# Mutating a minibinder against the thioesterase YciA

Our target is the bacterial acyl-CoA thioester hydrolase YciA.

Here is its sequence: MEEFCDLPEGKLILRTLAMPADTNANGDIFGGWIMSQMDIAGGILSKEVAGTRTVTIAVESMKFIRPVKVGDVVCCFGQVDRIGTTSITLSLEVWVQPVLRHEASDCPRFKVTEAAFTYVAIDDQGNKTPIVQQDC

And here is the starting minibinder: SNFTKEERRALNYLVIMLFIAWNAPPSEENKKRVDELSDEIIEILEELGEDGKEVLEAMKKLKEMIKNGDDYYEIIEQFNKVFELL

Computed backbone of the complex, before any changes:
Amino acid sequence: MEEFCDLPEGKLILRTLAMPADTNANGDIFGGWIMSQMDIAGGILSKEVAGTRTVTIAVESMKFIRPVKVGDVVCCFGQVDRIGTTSITLSLEVWVQPVLRHEASDCPRFKVTEAAFTYVAIDDQGNKTPIVQQDC
Amino acid sequence: SNFTKEERRALNYLVIMLFIAWNAPPSEENKKRVDELSDEIIEILEELGEDGKEVLEAMKKLKEMIKNGDDYYEIIEQFNKVFELL
């Protein structure tokens, strides 16, 4: 059945089940927890690309689209937009797959948040270090 | 927007920190952090004069909505408007 749906862009990096302990003061899974999932996912991808430690230096174009509910499977997708001498900019998207709420929807997943995250590669002393891109 | 790259990044960072503090479990520390961050953002925007005017008005509205305990999702939408203007 299905399937005429928007698809995530980029690579699946992180897949987490939203739990009751992750709710905010309003009782929704939103905001700070979602941001932490994005930062964890971006940290993973940026380290894979850089081959070194990385630190987050900027988040831009943030948009909160839809709420996340307890029991949703939260999927962070990412792709590399730009690699500079010491920096990496990723497009990150957060999508949810509802598990505890069955719907007649044709779309199994939908986007809830997006942003651009920029990381800098650093060495063991915390200094910026050049990113050496590999062929293939 | 009329901001330099550095201004935009700094403002985005501070608004994100405000969102995280506002969306965190209630505590006296988080309430104080919300006040400090919103005031710092507003001060920076006031120093930017006309370049910051549109974002400044959106931020003042956001601060008032948070203080009044307005509807949670209406506050989220005001955050999105601030981010859109940056």
């Amino acid at each position: 059945m299905e399937e005429f749906c928007d698809l995530p862009e980029g690579k699946l990096i992180l897949r987490t089940l939203a739990m009751p302990a992750d709710t905010n003061a309003n009782g929704d899974i939103f905001g700070g927890w979602i941001m932490s999932q994005m930062d964890i996912a971006g940290g993973i991808l940026s380290k894979e690309v850089a081959g070194t430690r990385t630190v987050t230096i900027a988040v831009e174009s943030m948009k909160f689209i839809r709420p996340v509910k307890v029991g949703d499977v939260v999927c962070c997708f990412g792709q590399v937009d730009r690699i500079g001498t010491t920096s990496i900019t990723l497009s990150l998207e957060v999508w949810v797959q509802p598990v505890l709420r069955h719907e007649a929807s044709d779309c199994p997943r939908f986007k809830v948040t997006e942003a651009a995250f920029t990381y800098v590669a650093i060495d063991d002393q915390g200094n910026k270090t050049p990113i050496v891109q590999q062929d293939c | 927007s009329n901001f330099t790259k550095e201004e935009r990044r700094a403002l985005n960072y501070l608004v994100i920190m405000l969102f995280i503090a506002w969306n965190a479990p209630p505590s006296e520390e988080n309430k104080k952090r919300v006040d400090e961050l919103s005031d710092e953002i507003i001060e920076i925007l006031e120093e930017l004069g006309e370049d910051g005017k549109e974002v400044l008005e959106a931020m003042k509205k956001l601060k008032e909505m948070i203080k009044n305990g307005d509807d949670y999702y209406e506050i989220i939408e005001q955050f999105n408007k601030v981010f859109e203007l940056l």

Every structure and outcome we discuss is a computer prediction about the binding interface, with nothing measured.

## R to E at position 9

We begin in the binder's helix 1, reversing a charge with R to E at position 9. The starting design, our parent, has no reliable placement on YciA, so we cannot say what its R9 touches. Computed binding goes down. The candidate cannot be placed either, leaving no contacts to explain why.

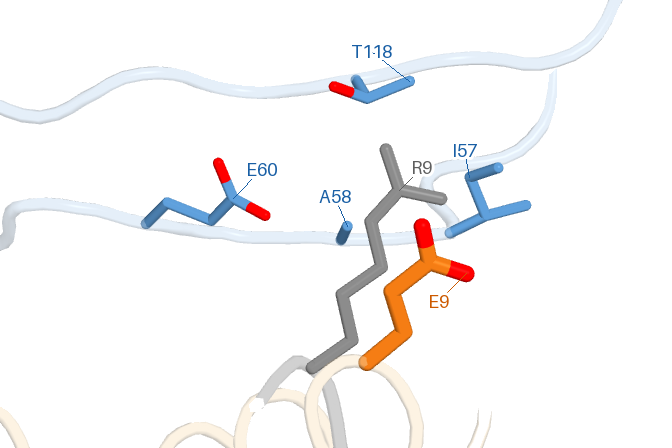
R to E at position 9, with the old side chain in gray, the new in orange, and target I57, A58, E60 and T118 in blue. The close-ups each come from a single predicted structure, whose polar contacts are dashed; the discussion ignores those that don't recur across predictions.

## N to Q at position 23 and Y to M at position 72

N to Q at position 23 lengthens an amide in helix 1, while Y to M at position 72 removes a ring from helix 4. Neither old residue has known partners. Together they send computed binding down, and the pose remains uncertain.

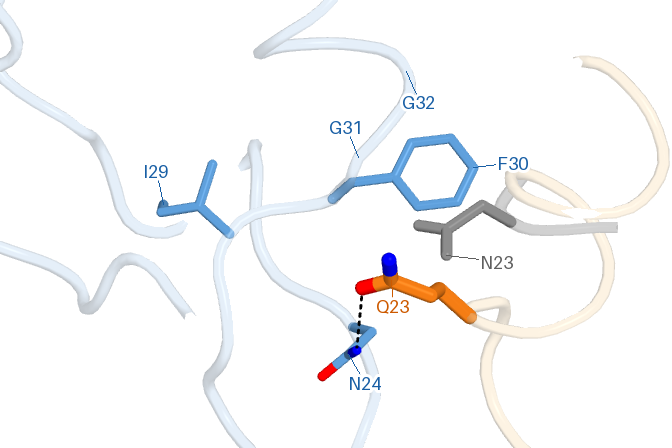
N to Q at position 23, with target N24, F30 and G31.

## Y to R at position 73 and I to F at position 76

In helix 4, again without known contacts, Y to R at position 73 adds positive charge and I to F at position 76 adds bulk. Computed binding drops, and we cannot separate their effects.

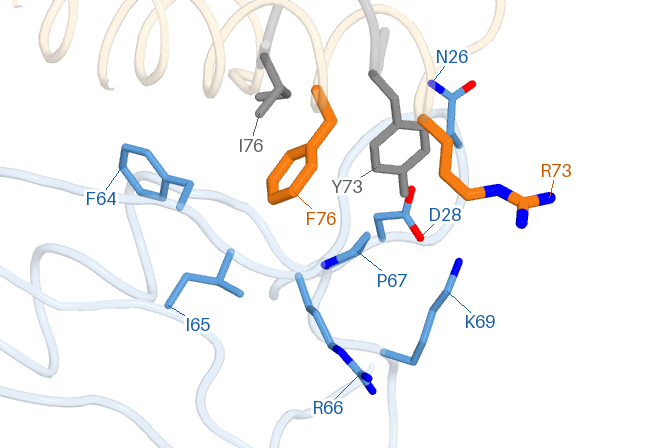
Y to R at position 73 and I to F at position 76, with target N26, D28, F64 and P67.

## Y to L at position 72

Y to L at position 72 trades a tyrosine of unknown role for a branched hydrocarbon. This takes computed binding down, with no dependable structure to interpret.

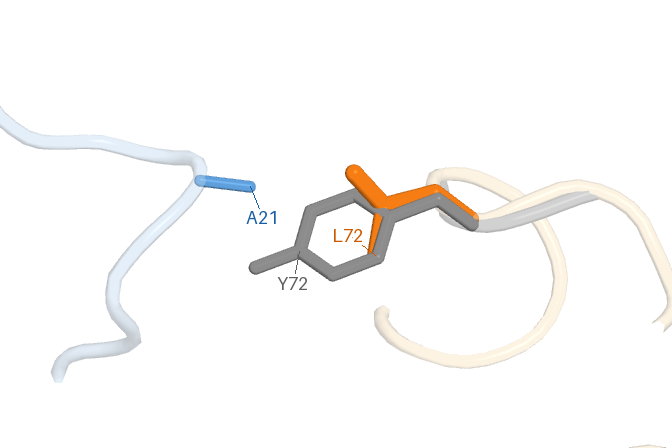
Y to L at position 72, with target A21 and the parent overlaid on the candidate's pose.

## R to Q at position 8

Back in helix 1, R to Q at position 8 removes a charge whose partners we cannot identify. Computed binding falls, and the binder still lacks a clear site.

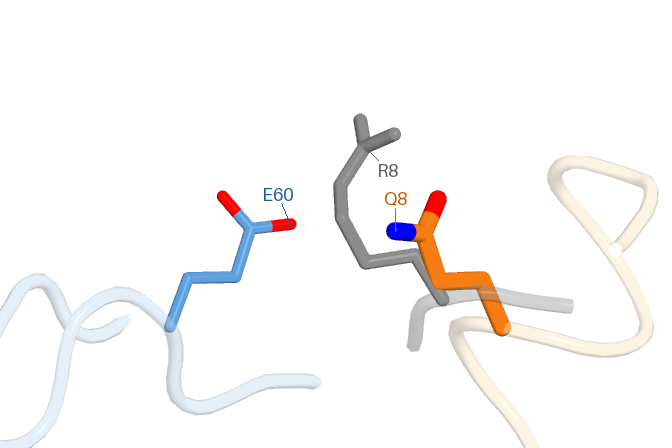
R to Q at position 8, with target E60.

## F to L at position 19 and Y to H at position 72

Now take F to L at position 19 with Y to H at position 72, shrinking side chains of unknown role in helices 1 and 4. Down goes computed binding, for reasons the uncertain pose cannot reveal.

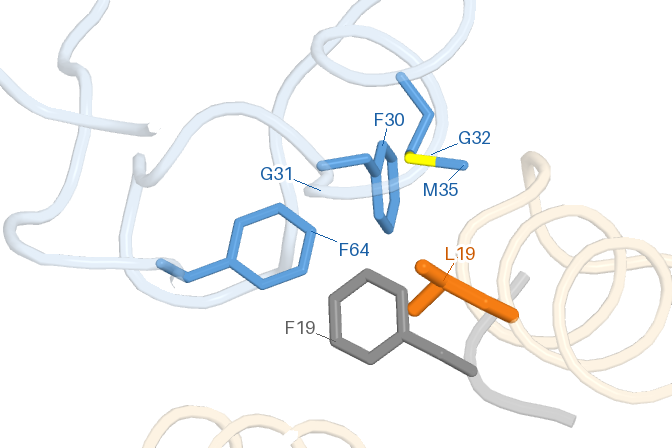
F to L at position 19, with target F30, G31, M35 and F64.

## I to K at position 20

I to K at position 20 replaces a hydrophobic helix 1 residue, its contacts unresolved, with a flexible, charged one. The candidate has lower computed binding and no trustworthy placement.

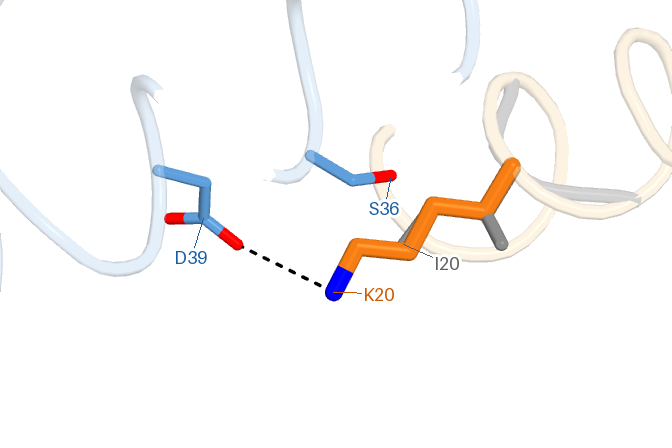
I to K at position 20, with target S36 and D39 and the parent overlaid on the candidate's pose.

## N to W at position 80

What about N to W at position 80? A small helix 4 amide with no assigned partner becomes a large aromatic. Computed binding goes down, and the structure offers no explanation.

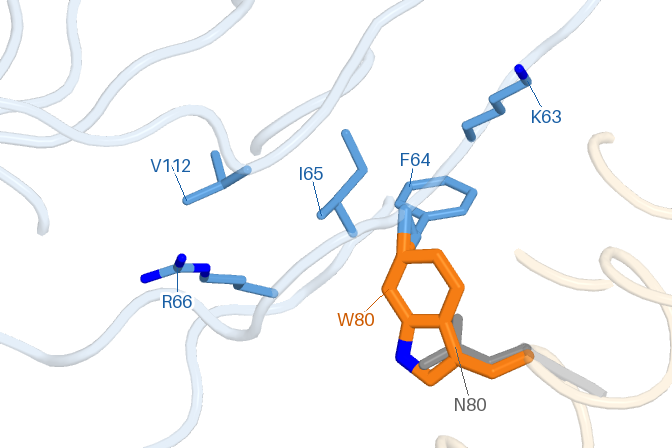
N to W at position 80, with target K63, F64 and R66 and the parent overlaid on the candidate's pose.

## I to V at position 16 and Y to N at position 72

I to V at position 16 and Y to N at position 72 shorten side chains in helices 1 and 4, both without established contacts. Computed binding declines and the pose stays unresolved, so the starting design is still our parent.

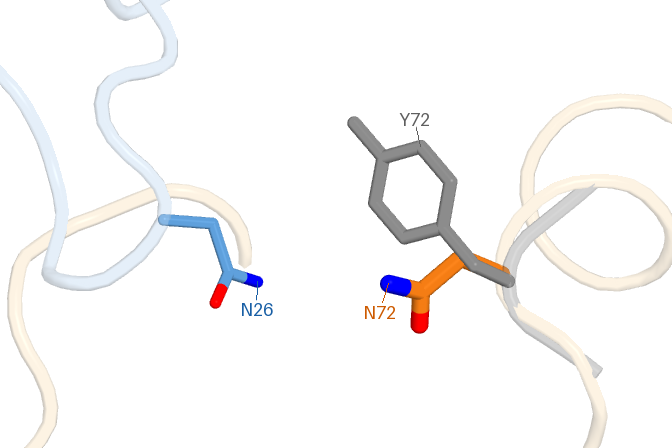
Y to N at position 72, with target N26 and the parent overlaid on the candidate's pose.

## N to D at position 23 and Y to F at position 73

N to D at position 23 turns an amide into a carboxylate, and Y to F at position 73 removes a hydroxyl. Neither old residue has known partners. Computed binding goes up sharply, and this candidate becomes the parent.

We now have a pose we can read. Binder D23 rests against target N24 and F30, and hydrogen bonds to N24 and the backbone of G31. Binder F73 lies against target P67. A carboxylate is a good acceptor for amide NH groups, so D23 plausibly anchors helix 1 to the target's loop and helix here, though this pair alone cannot assign the credit.

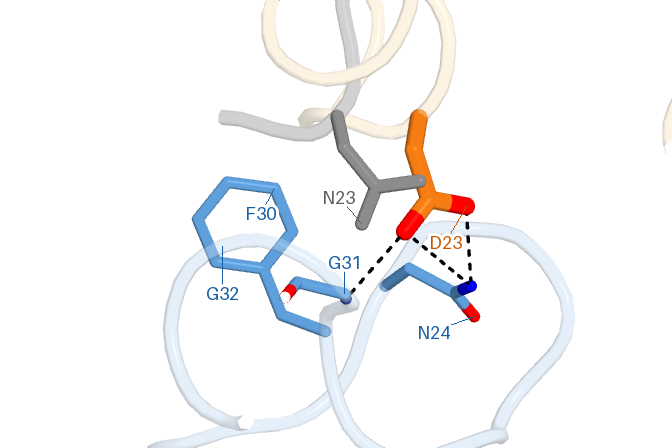
N to D at position 23, with target N24, F30, G31 and G32.

## P to H at position 25

P to H at position 25 changes the loop after helix 1, where the proline makes no lasting target contact. Computed binding goes down. The histidine reaches target N24, but binder I20 loses its packing against target F30. The new contact probably does not repay the hydrophobic one it costs.

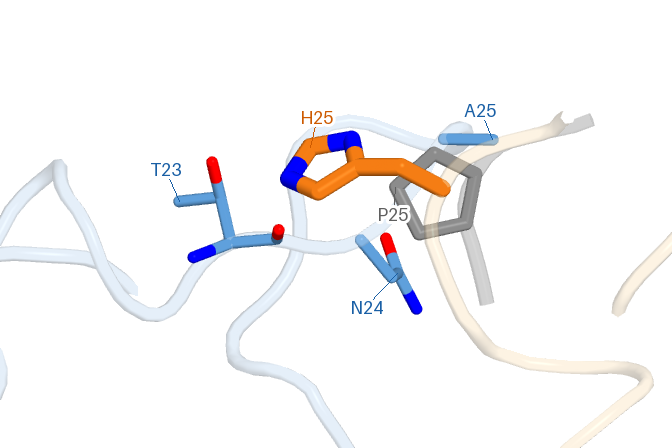
P to H at position 25, with target T23, N24 and A25.

## D to A at position 23

D to A at position 23 cuts back the side chain that meets target N24, F30 and G31. Computed binding goes down steeply, and the binder can no longer be placed reliably. A methyl group cannot accept hydrogen bonds, which supports the idea of aspartate as an anchor.

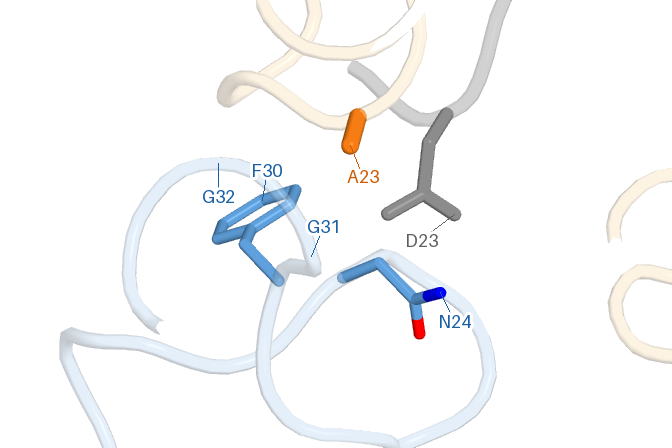
D to A at position 23, with target N24, F30, G31 and G32.

## Y to H at position 72

Next comes Y to H at position 72, on its own. The parent's tyrosine hydrogen bonds to target N24 and leans on target N26. Computed binding is essentially unchanged, and we keep the parent. Histidine retains the N26 packing without the hydrogen bond, suggesting that this bond contributes little.

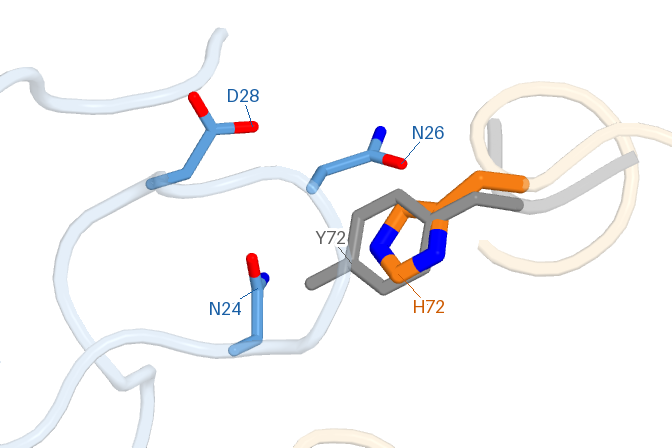
Y to H at position 72, with target N24, N26 and D28.

## I to F at position 76 and N to Q at position 80

This candidate combines I to F at position 76 with N to Q at position 80. Binder I76 only grazes target F64, while binder N80 sits against target K63 and F64 and hydrogen bonds to the F64 backbone.

We see a large fall in computed binding, and the pose becomes uncertain. Phenylalanine may crowd the interface, or the longer glutamine may overshoot its backbone partner; either or both could be responsible.

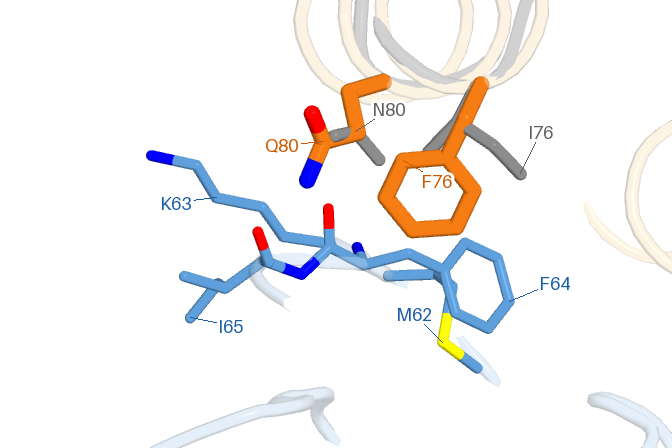
I to F at position 76 and N to Q at position 80, with target K63 and F64 and the candidate overlaid on the parent's pose.

## F to Y at position 73

F to Y at position 73 returns the hydroxyl to the ring lying against target P67. Computed binding goes up, giving us a new parent.

The tyrosine keeps the proline contact and adds hydrogen bonds to target N26 and D28. It seems to suit a site with a nonpolar surface next to polar loop residues, enough to outweigh the packing lost between binder F83 and target F64.

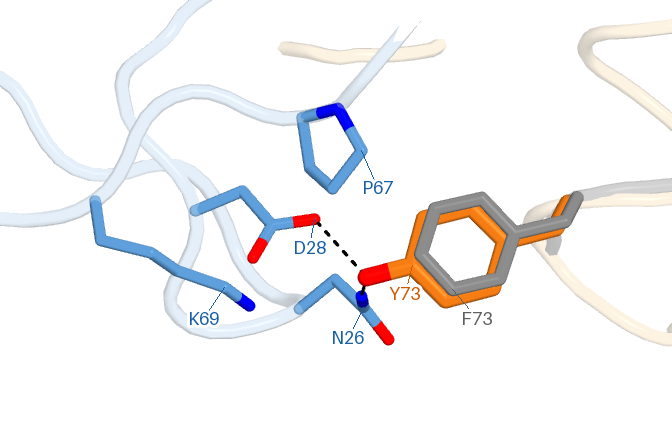
F to Y at position 73, with target N26, D28, P67 and K69.

## Y to D at position 73 and L to M at position 85

Y to D at position 73 replaces the residue that engages target N26, D28 and P67. It comes with L to M at position 85, further along helix 4, where leucine has no consistent target partner. Computed binding goes down, so the parent stays.

Neither new residue holds a target contact. Losing the tyrosine is the likelier cause, perhaps along with repulsion from target D28, but we have not seen these mutations separately.

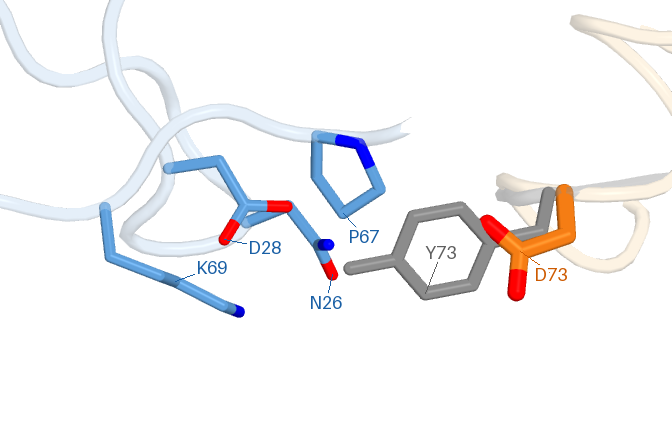
Y to D at position 73, with target N26, D28, P67 and K69.

## What YciA wants from a binder

The best design overall comes from F to Y at position 73: SNFTKEERRALNYLVIMLFIAWDAPPSEENKKRVDELSDEIIEILEELGEDGKEVLEAMKKLKEMIKNGDDYYEIIEQFNKVFELL

Its computed binding is far above the start's. Because position 73 is tyrosine again, the only net mutation is N to D at position 23, which therefore accounts for that gain.

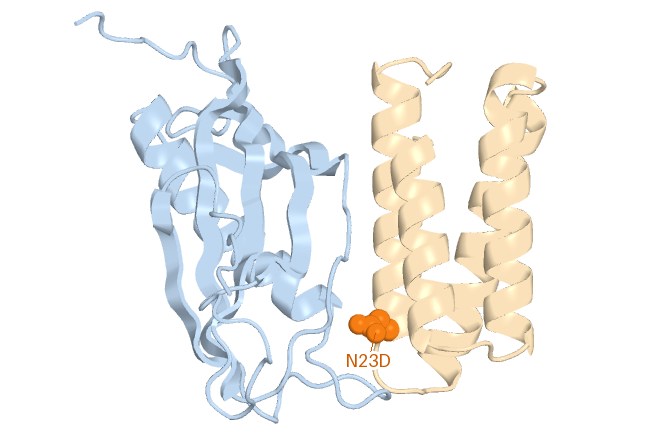
The final complex, with the target in pale blue, the binder in pale orange, and N to D at position 23 marked by orange spheres.

Above all, the predictions favor a short carboxylate at binder position 23, hydrogen bonding to target N24 and the G31 backbone. At position 73 they favor tyrosine, with a ring for target P67 and a hydroxyl for target N26 and D28. Position 72 accepts tyrosine or histidine against target N26, and a small amide appears to suit position 80, beside the target's F64 backbone.

Around these, the modelled interface sets the binder's hydrophobic I16, F19, I20 and F83 against a target surface that includes F30, M35, V59, M62 and F64, while binder R8 forms a salt bridge with target E60. Those roles are less certain, since no candidate mutates them in a well-placed parent.

The predictions argue against alanine or asparagine at position 23, against enlarging positions 76 and 80 together, and probably against aspartate at position 73. They also discourage gaining a loop contact at position 25 at the expense of packing against target F30.